The target is ribulose-phosphate 3-epimerase from the Parcubacteria group.

Target sequence: MNIIPAILAKTSEEFEKLFRTVEPHVDRVHLDVCDGDFVPTKTISGYEELVKIETKVKFDVHLMVSRPEDQMYFWYKTKADRFLIHAETDRGHRNLIGQIHLNGRQVGLVLNPETRAEKIVEFLDDIDFVQFMTVNPGFYGSEFMESVIGKISEFHNQYPSMPIFVDGGVNPETARRLAAIGVTTFVVGSYVLDSENVGKAIEELRSISNNE

Starting minibinder sequence: MRTKREIIEEYQDALSELERNFDDDLEQGASDHGDDEDDYEFLMDQFFDQFEALDEYYVKLLKQ

The predicted pose of the binder on its target:
């Protein structure tokens, strides 16, 4: 069971602080990138920070942006090796998925809470994983949306070999419920980053994912 | 018949050549005109058009 801390930062200084806080406890971090158009929040661009950073930690990049294709050249200059692009921004994602693989990276498609899984069925043979948002994207500490659990369960029953990520409202209770329906990777923001002991919060979540 | 790995290596070589040519064009422009903002923007647009075309060609080649 994989627990991946999520970083949403509006300045490079905030990014550095949050990253160094989680870095000793994980081998992967999920970087939220928001353009202020696809979602109202605007973050750092991210690729400027990642091209400079010295670390052994790997990066997932969650592109909450209207035009992910416009940023990819800059991301390929960084160490980021997994990209999450939104199904709702599809303007030729079959070609974009191919481009990401051509550049030696993995790609997942992300579904907002209201987006039906049928929207991504045509891509399932070409992508490496699927992420379900359990909150509205782009906000820190948003509340978990119960209606997404049924959608995830139905998807897992139909496509049991597709890895499932979730992002939003992850805590010990929601993680237990999501693991029971086939979720393997948990993107966790506030529960981990607002905790008094980040390492302990991560280990607590990991112990739930080990519950057979 | 080229393997997927050979196609990817060919792509990487072609991209490196494209980047070198872009860097050379930037240096030539600076020598001819100095810091002309319109020349820089034109060269950047041309580079990204060429990058997109290169990617499209190799994505199609990998799908065969």
């Amino acid at each position: 069971m994989n627990i991946i801390p999520a970083i949403l930062a509006k300045t490079s200084e905030e990014f550095e602080k949050l990253f160094r806080t989680v870095e000793p406890h994980v081998d992967r971090v999920h970087l939220d990138v928001c353009d202020g158009d696809f979602v109202p929040t605007k973050t750092i661009s991210g690729y400027e920070e990642l091209v400079k950073i010295e670390t052994k930690v790997k990066f997932d990049v969650h592109l909450m942006v209207s035009r992910p294709e416009d940023q990819m050249y800059f991301w390929y200059k960084t160490k980021a090796d997994r990209f999450l692009i939104h199904a709702e921004t599809d303007r030729g994602h079959r070609n974009l998925i191919g481009q990401i693989h051509l550049n030696g990276r993995q790609v997942g498609l992300v579904l907002n809470p209201e987006t039906r899984a049928e929207k991504i069925v045509e891509f399932l043979d070409d992508i490496d994983f699927v992420q379900f948002m359990t909150v509205n994207p782009g906000f820190y500490g948003s509340e978990f949306m119960e209606s997404v659990i049924g959608k995830i369960s139905e998807f897992h029953n139909q496509y049991p070999s597709m890895p499932i990520f979730v992002d939003g409202g992850v805590n010990p209770e929601t993680a237990r419920r999501l693991a029971a329906i086939g979720v393997t990777t948990f993107v966790v923001g506030s529960y981990v980053l607002d905790s008094e002991n980040v390492g302990k919060a991560i280990e607590e979540l990991r112990s739930i994912s080990n519950n057979e | 018949m080229r393997t997927k790995r050979e196609i990817i290596e060919e792509y990487q070589d072609a991209l490196s050549e494209l980047e070198r040519n872009f860097d050379d064009d930037l240096e030539q422009g600076a020598s001819d005109h100095g810091d002309d903002e319109d020349d820089y923007e034109f060269l950047m647009d041309q580079f990204f058009d060429q990058f997109e075309a290169l990617d499209e060609y190799y994505v199609k080649l990998l799908k065969q």

Every structure and binding outcome here is a computed prediction, and nothing has been measured.

What happens when Leu62→Phe is made near the end of the binder's second helix?

Result: The substitution is predicted to be neutral. Phe62 keeps leucine's contact with target Leu102 and also reaches His101, but binder Phe51 loses touch with target Tyr76. Gain and loss may cancel, and the starting sequence remains the working design.

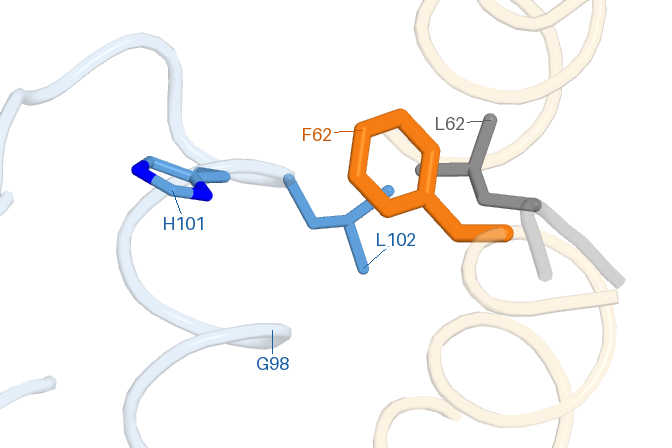
Leu62→Phe, with the old side chain in gray, the new one in orange, and target Gly98, His101 and Leu102 in blue. Here and below, any dashes link polar atoms that lie close in one sampled model; some don't hold up in repeat predictions, and the text doesn't count them.

How does Glu19→Asp, in the binder's first helix, affect the design?

Result: It is predicted to diminish binding sharply. Glu19 forms a hydrogen bond to target Tyr73 and a salt bridge with Lys77, whereas the Asp19 design has no reliable placement. Aspartate keeps the charge but is one carbon shorter, so reach probably matters.

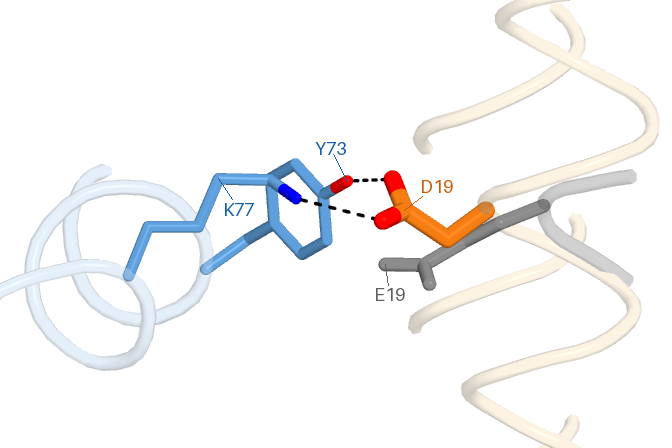
Glu19→Asp beside target Tyr73 and Lys77.

What does Tyr11→Phe do in the same helix?

Result: The predicted effect is strongly negative. Tyr11 lies against target Leu102 and Asn103 and hydrogen-bonds to the latter. Phenylalanine lacks only the hydroxyl, yet the bound arrangement becomes uncertain, suggesting that this hydrogen bond helps position the binder.

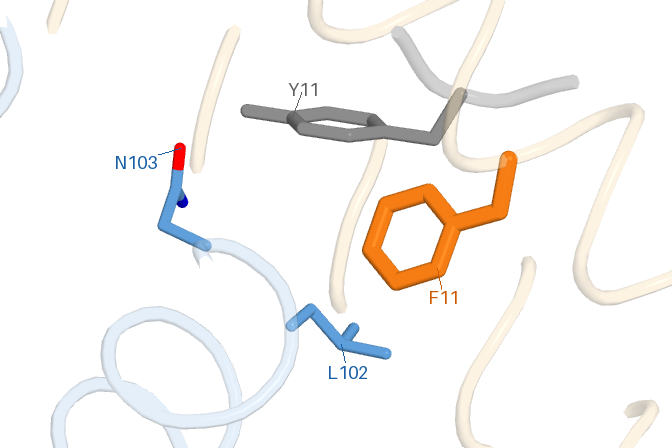
Tyr11→Phe beside target Leu102 and Asn103.

What if Tyr11→Leu is paired with Val59→Tyr in the binder's second helix?

Result: The pair is expected to reduce affinity greatly. Leucine lacks the ring and hydroxyl that Tyr11 presents to target Leu102 and Asn103, while tyrosine may crowd the spot where Val59 meets target Gly98 and Gln99. No dependable complex emerges, and the two effects cannot be separated.

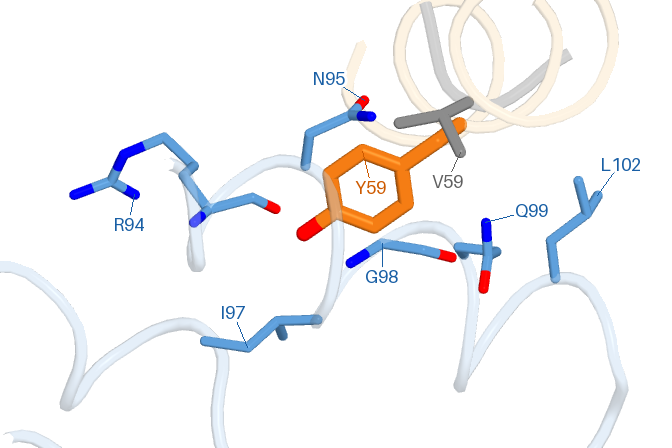
Val59→Tyr, laid onto the earlier design's pose, with target Arg94, Asn95, Ile97, Gly98, Gln99 and Leu102.

How does the design fare with Lys63→Tyr at the end of its second helix?

Result: This is predicted to boost binding, and it becomes the working design. Lysine's salt bridge with target Asp126 gives way to a ring that rests against Arg94, Gly98 and Asp126, with a hydrogen bond to the Gly98 backbone. Binder Val59 also gains contact with target Asn95. Broader packing seems to outweigh the lost charge pair.

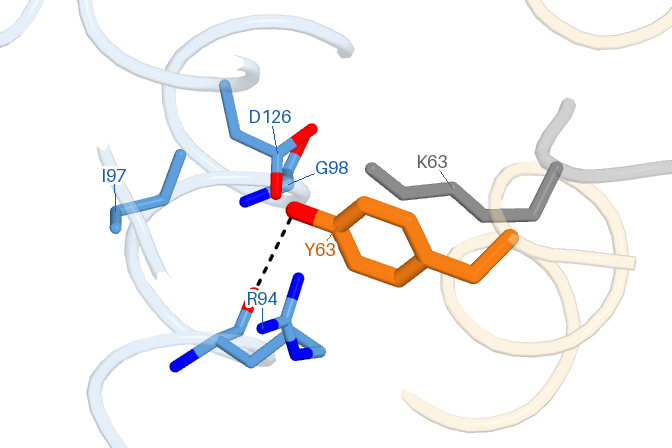
Lys63→Tyr with target Arg94, Ile97, Gly98 and Asp126.

What follows from Phe47→Gly, earlier in that helix?

Result: It is predicted to be highly deleterious. Phe47 sits against target Tyr73, and without its ring the binder cannot be placed with confidence. Glycine removes that hydrophobic surface and may also loosen the helix.

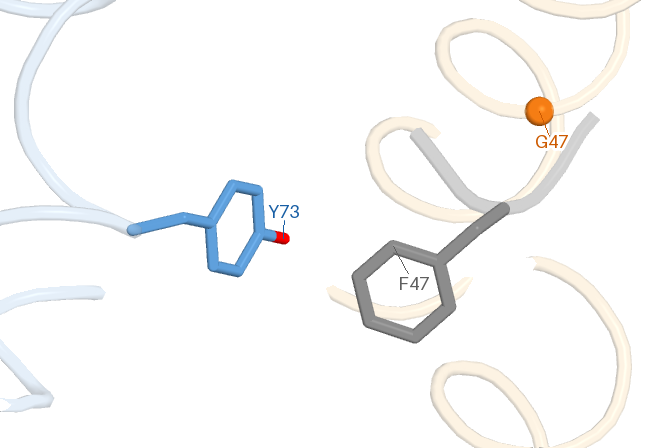
Phe47→Gly beside target Tyr73.

What is the effect of Leu15→Phe in the binder's first helix?

Result: The substitution is expected to reduce affinity. Leu15 only grazes target Asn103, while Phe15 presses against target Tyr73. The contacts do not explain the decline, but they show that new packing need not improve a design.

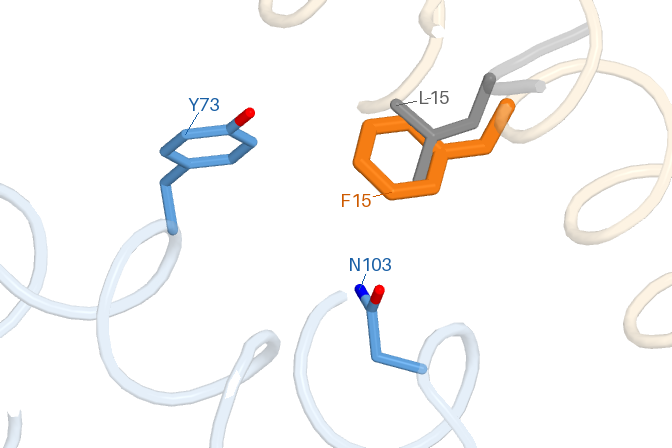
Leu15→Phe with target Tyr73 and Asn103.

How does the design respond to Leu62→Pro in its second helix?

Result: The predicted effect is negative. Proline gives up the contact with target Leu102 and makes no lasting replacement. Binder Val59 also parts from target Asn95, and binder Tyr63 loses its contact with target Arg94 and its hydrogen bond to Gly98. Proline cannot donate a backbone hydrogen bond, so it probably distorts the helix end.

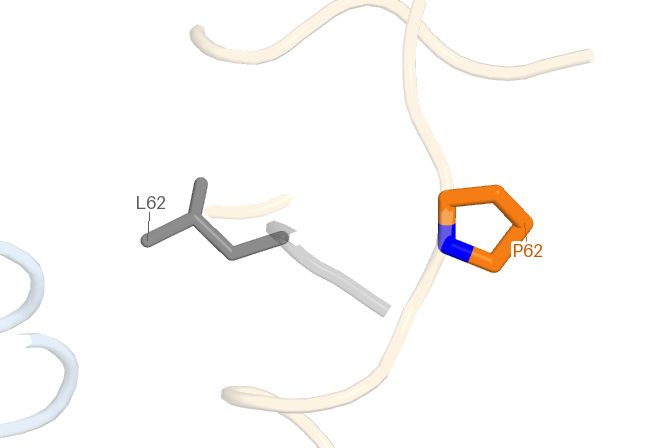
Leu62→Pro, with the old binder laid onto the new pose and no target residue near enough to draw.

What about Leu62→Tyr at the same position?

Result: It is predicted to be neutral, so the working design keeps Leu62. Tyrosine still meets target Leu102, adds contacts with Gly98 and His101, and hydrogen-bonds to His101. Binder Val59, however, loses contact with target Gly98, which may offset these gains.

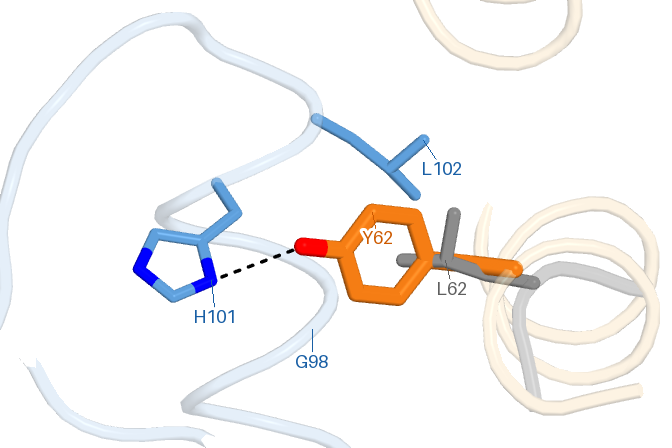
Leu62→Tyr with target Gly98, His101 and Leu102.

What comes of Phe47→Tyr in the binder's second helix?

Result: It is predicted to diminish binding severely. The ring that met target Tyr73 is retained, but no trustworthy complex forms. The added hydroxyl may lack room, or may be buried without a partner.

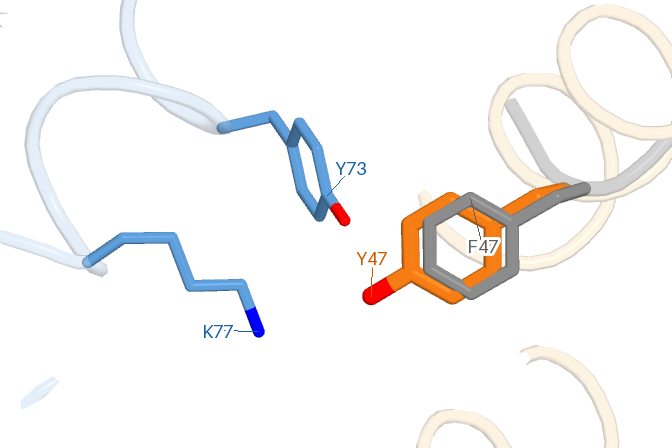
Phe47→Tyr beside target Tyr73 and Lys77.

How does Glu19→Tyr in the first helix change the design?

Result: The predicted effect is strongly negative. Glutamate's links to target Tyr73 and Lys77 give way to an uncertain binding position. Tyrosine can form hydrogen bonds, but it is bulky and uncharged, so a lost salt bridge is a plausible cause.

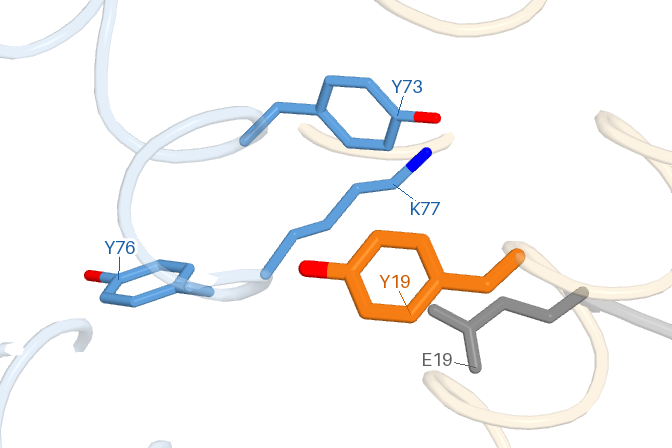
Glu19→Tyr with target Tyr73, Tyr76 and Lys77.

What does Tyr63→Asn do at the end of the binder's second helix?

Result: It is predicted to be deleterious. Tyr63 spans target Arg94, Gly98 and Asp126, whereas Asn63 holds no consistent contact. A small polar side chain apparently cannot stand in for the ring.

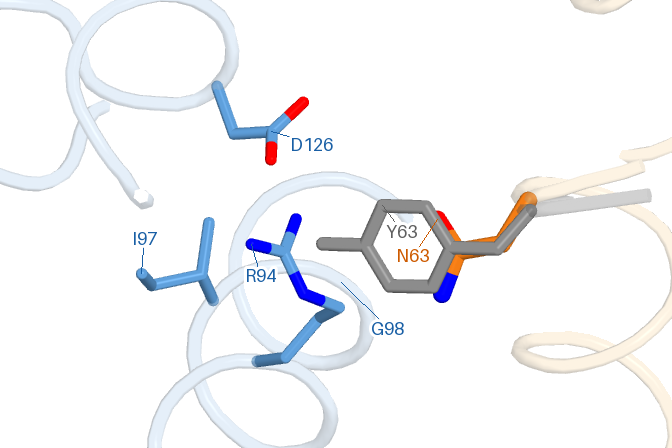
Tyr63→Asn with target Arg94, Ile97, Gly98 and Asp126.

What happens with Glu19→Val in the binder's first helix?

Result: This is expected to reduce affinity greatly. Valine can reproduce neither the hydrogen bond to target Tyr73 nor the salt bridge with Lys77, and the binder's placement becomes unreliable. Alongside aspartate and tyrosine, it suggests that this position needs both length and negative charge.

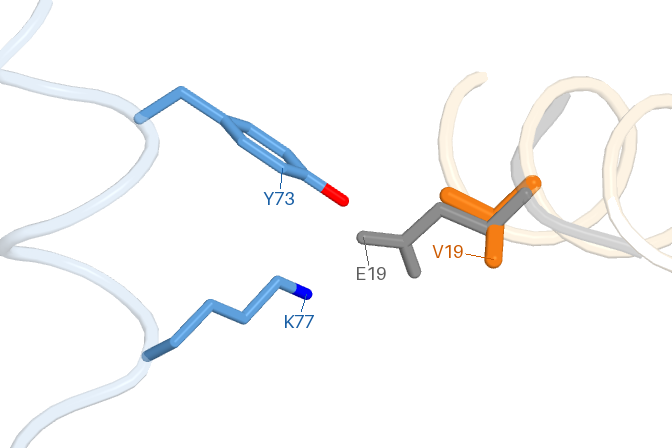
Glu19→Val, laid onto the earlier design's pose, with target Tyr73 and Lys77.

What is the effect of Asp55→Ser in the binder's second helix?

Result: It is predicted to boost binding substantially, and Ser55 joins Tyr63 in the working design. Both aspartate and serine touch target Gln99 and hydrogen-bond to it, but now binder Phe51 reaches Gln99 too. The smaller, uncharged serine may allow a closer fit and cost less to shield from water.

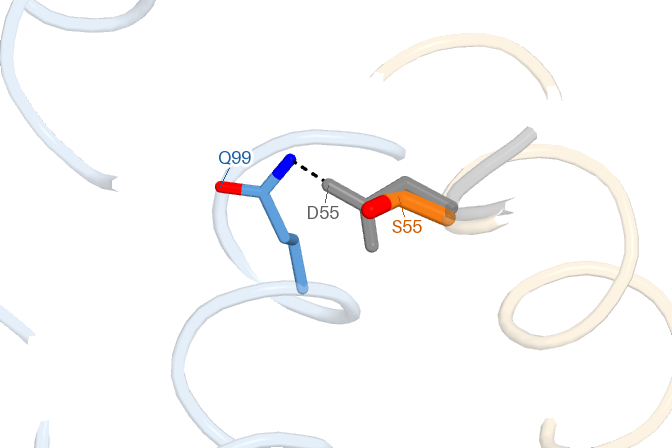
Asp55→Ser beside target Gln99.

How do Leu62→Tyr and Tyr63→Phe act together at the end of that helix?

Result: The pair is expected to enhance affinity, and both enter the working design. In the preceding Ser55 model, Tyr63 touches target Gly98 and hydrogen-bonds to His101. Now Tyr62 supplies the hydrogen bond to His101, lying against it while keeping leucine's contact with target Leu102, and Phe63 covers target Arg94, Gly98 and Asp126. The rings may be dividing the work, but neither can take sole credit: Leu62→Tyr was neutral in an earlier design, and Tyr63→Phe is untested alone.

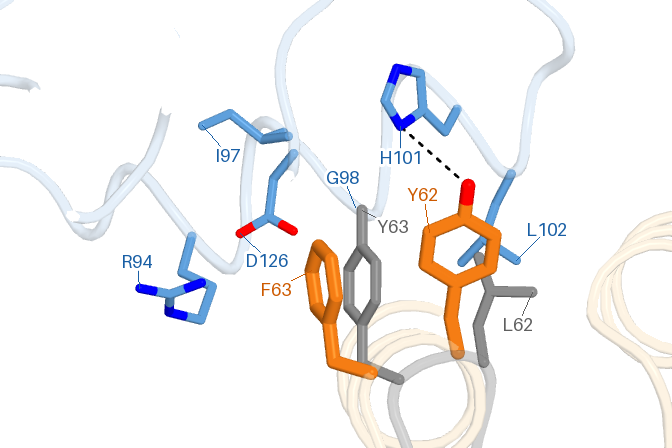
Leu62→Tyr and Tyr63→Phe with target Arg94, Ile97, Gly98, His101, Leu102 and Asp126.

What do Arg2→Tyr, in the binder's opening loop, and Lys4→Arg, in its first helix, do together?

Result: They are predicted to be neutral and are not carried forward. Neither original residue engages the target consistently, nor does Tyr2, and Arg4 merely brushes target Asp126. These positions seem too peripheral for the substitutions to matter.

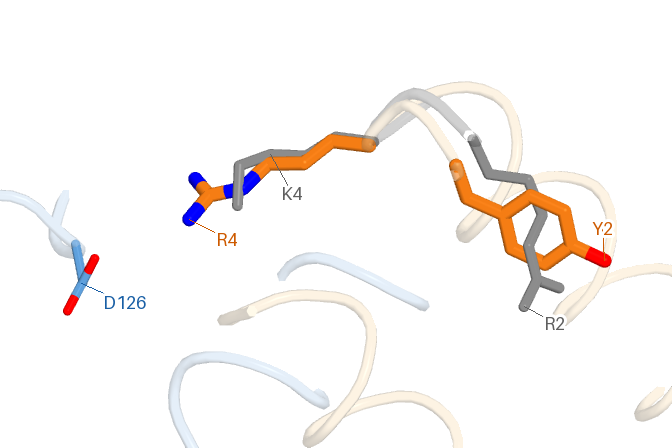
Arg2→Tyr and Lys4→Arg with target Asp126.

The best design overall carries Asp55→Ser, Leu62→Tyr and Lys63→Phe. Its interface is modelled with confidence, and it is predicted to bind far better than the starting design.

Final sequence: MRTKREIIEEYQDALSELERNFDDDLEQGASDHGDDEDDYEFLMDQFFDQFEALSEYYVKLYFQ

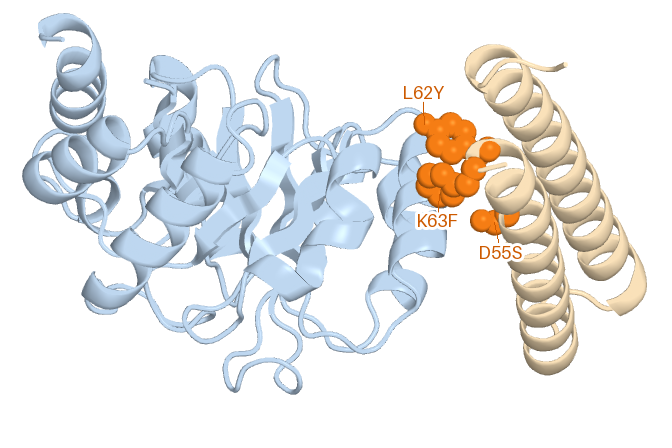
The whole final complex, with the target in pale blue, the binder in pale orange, and side chains that differ from the start as orange spheres.

The predictions favor a binder that covers this target's helical surface with hydrophobic side chains and a few well-placed polar groups. Binder Phe47, Phe48 and Phe51 gather around target Tyr73, while binder Ile8, Tyr11, Tyr58, Val59 and Tyr62 surround target Leu102. Position 19 appears to need glutamate's reach and charge for target Tyr73 and Lys77, position 11 a tyrosine hydroxyl for target Asn103, and position 47 a plain phenyl ring.

Further along the second helix, the models prefer a small, neutral hydrogen-bonding residue at 55, facing target Gln99, and an aromatic ring at 63, facing target Arg94, Gly98 and Asp126. The best combination tried pairs Phe63 with a Tyr62 that hydrogen-bonds to target His101. The predictions argue against shortening or neutralizing Glu19, removing the hydroxyl of Tyr11, and placing glycine or tyrosine at 47, phenylalanine at 15, proline at 62 or asparagine at 63.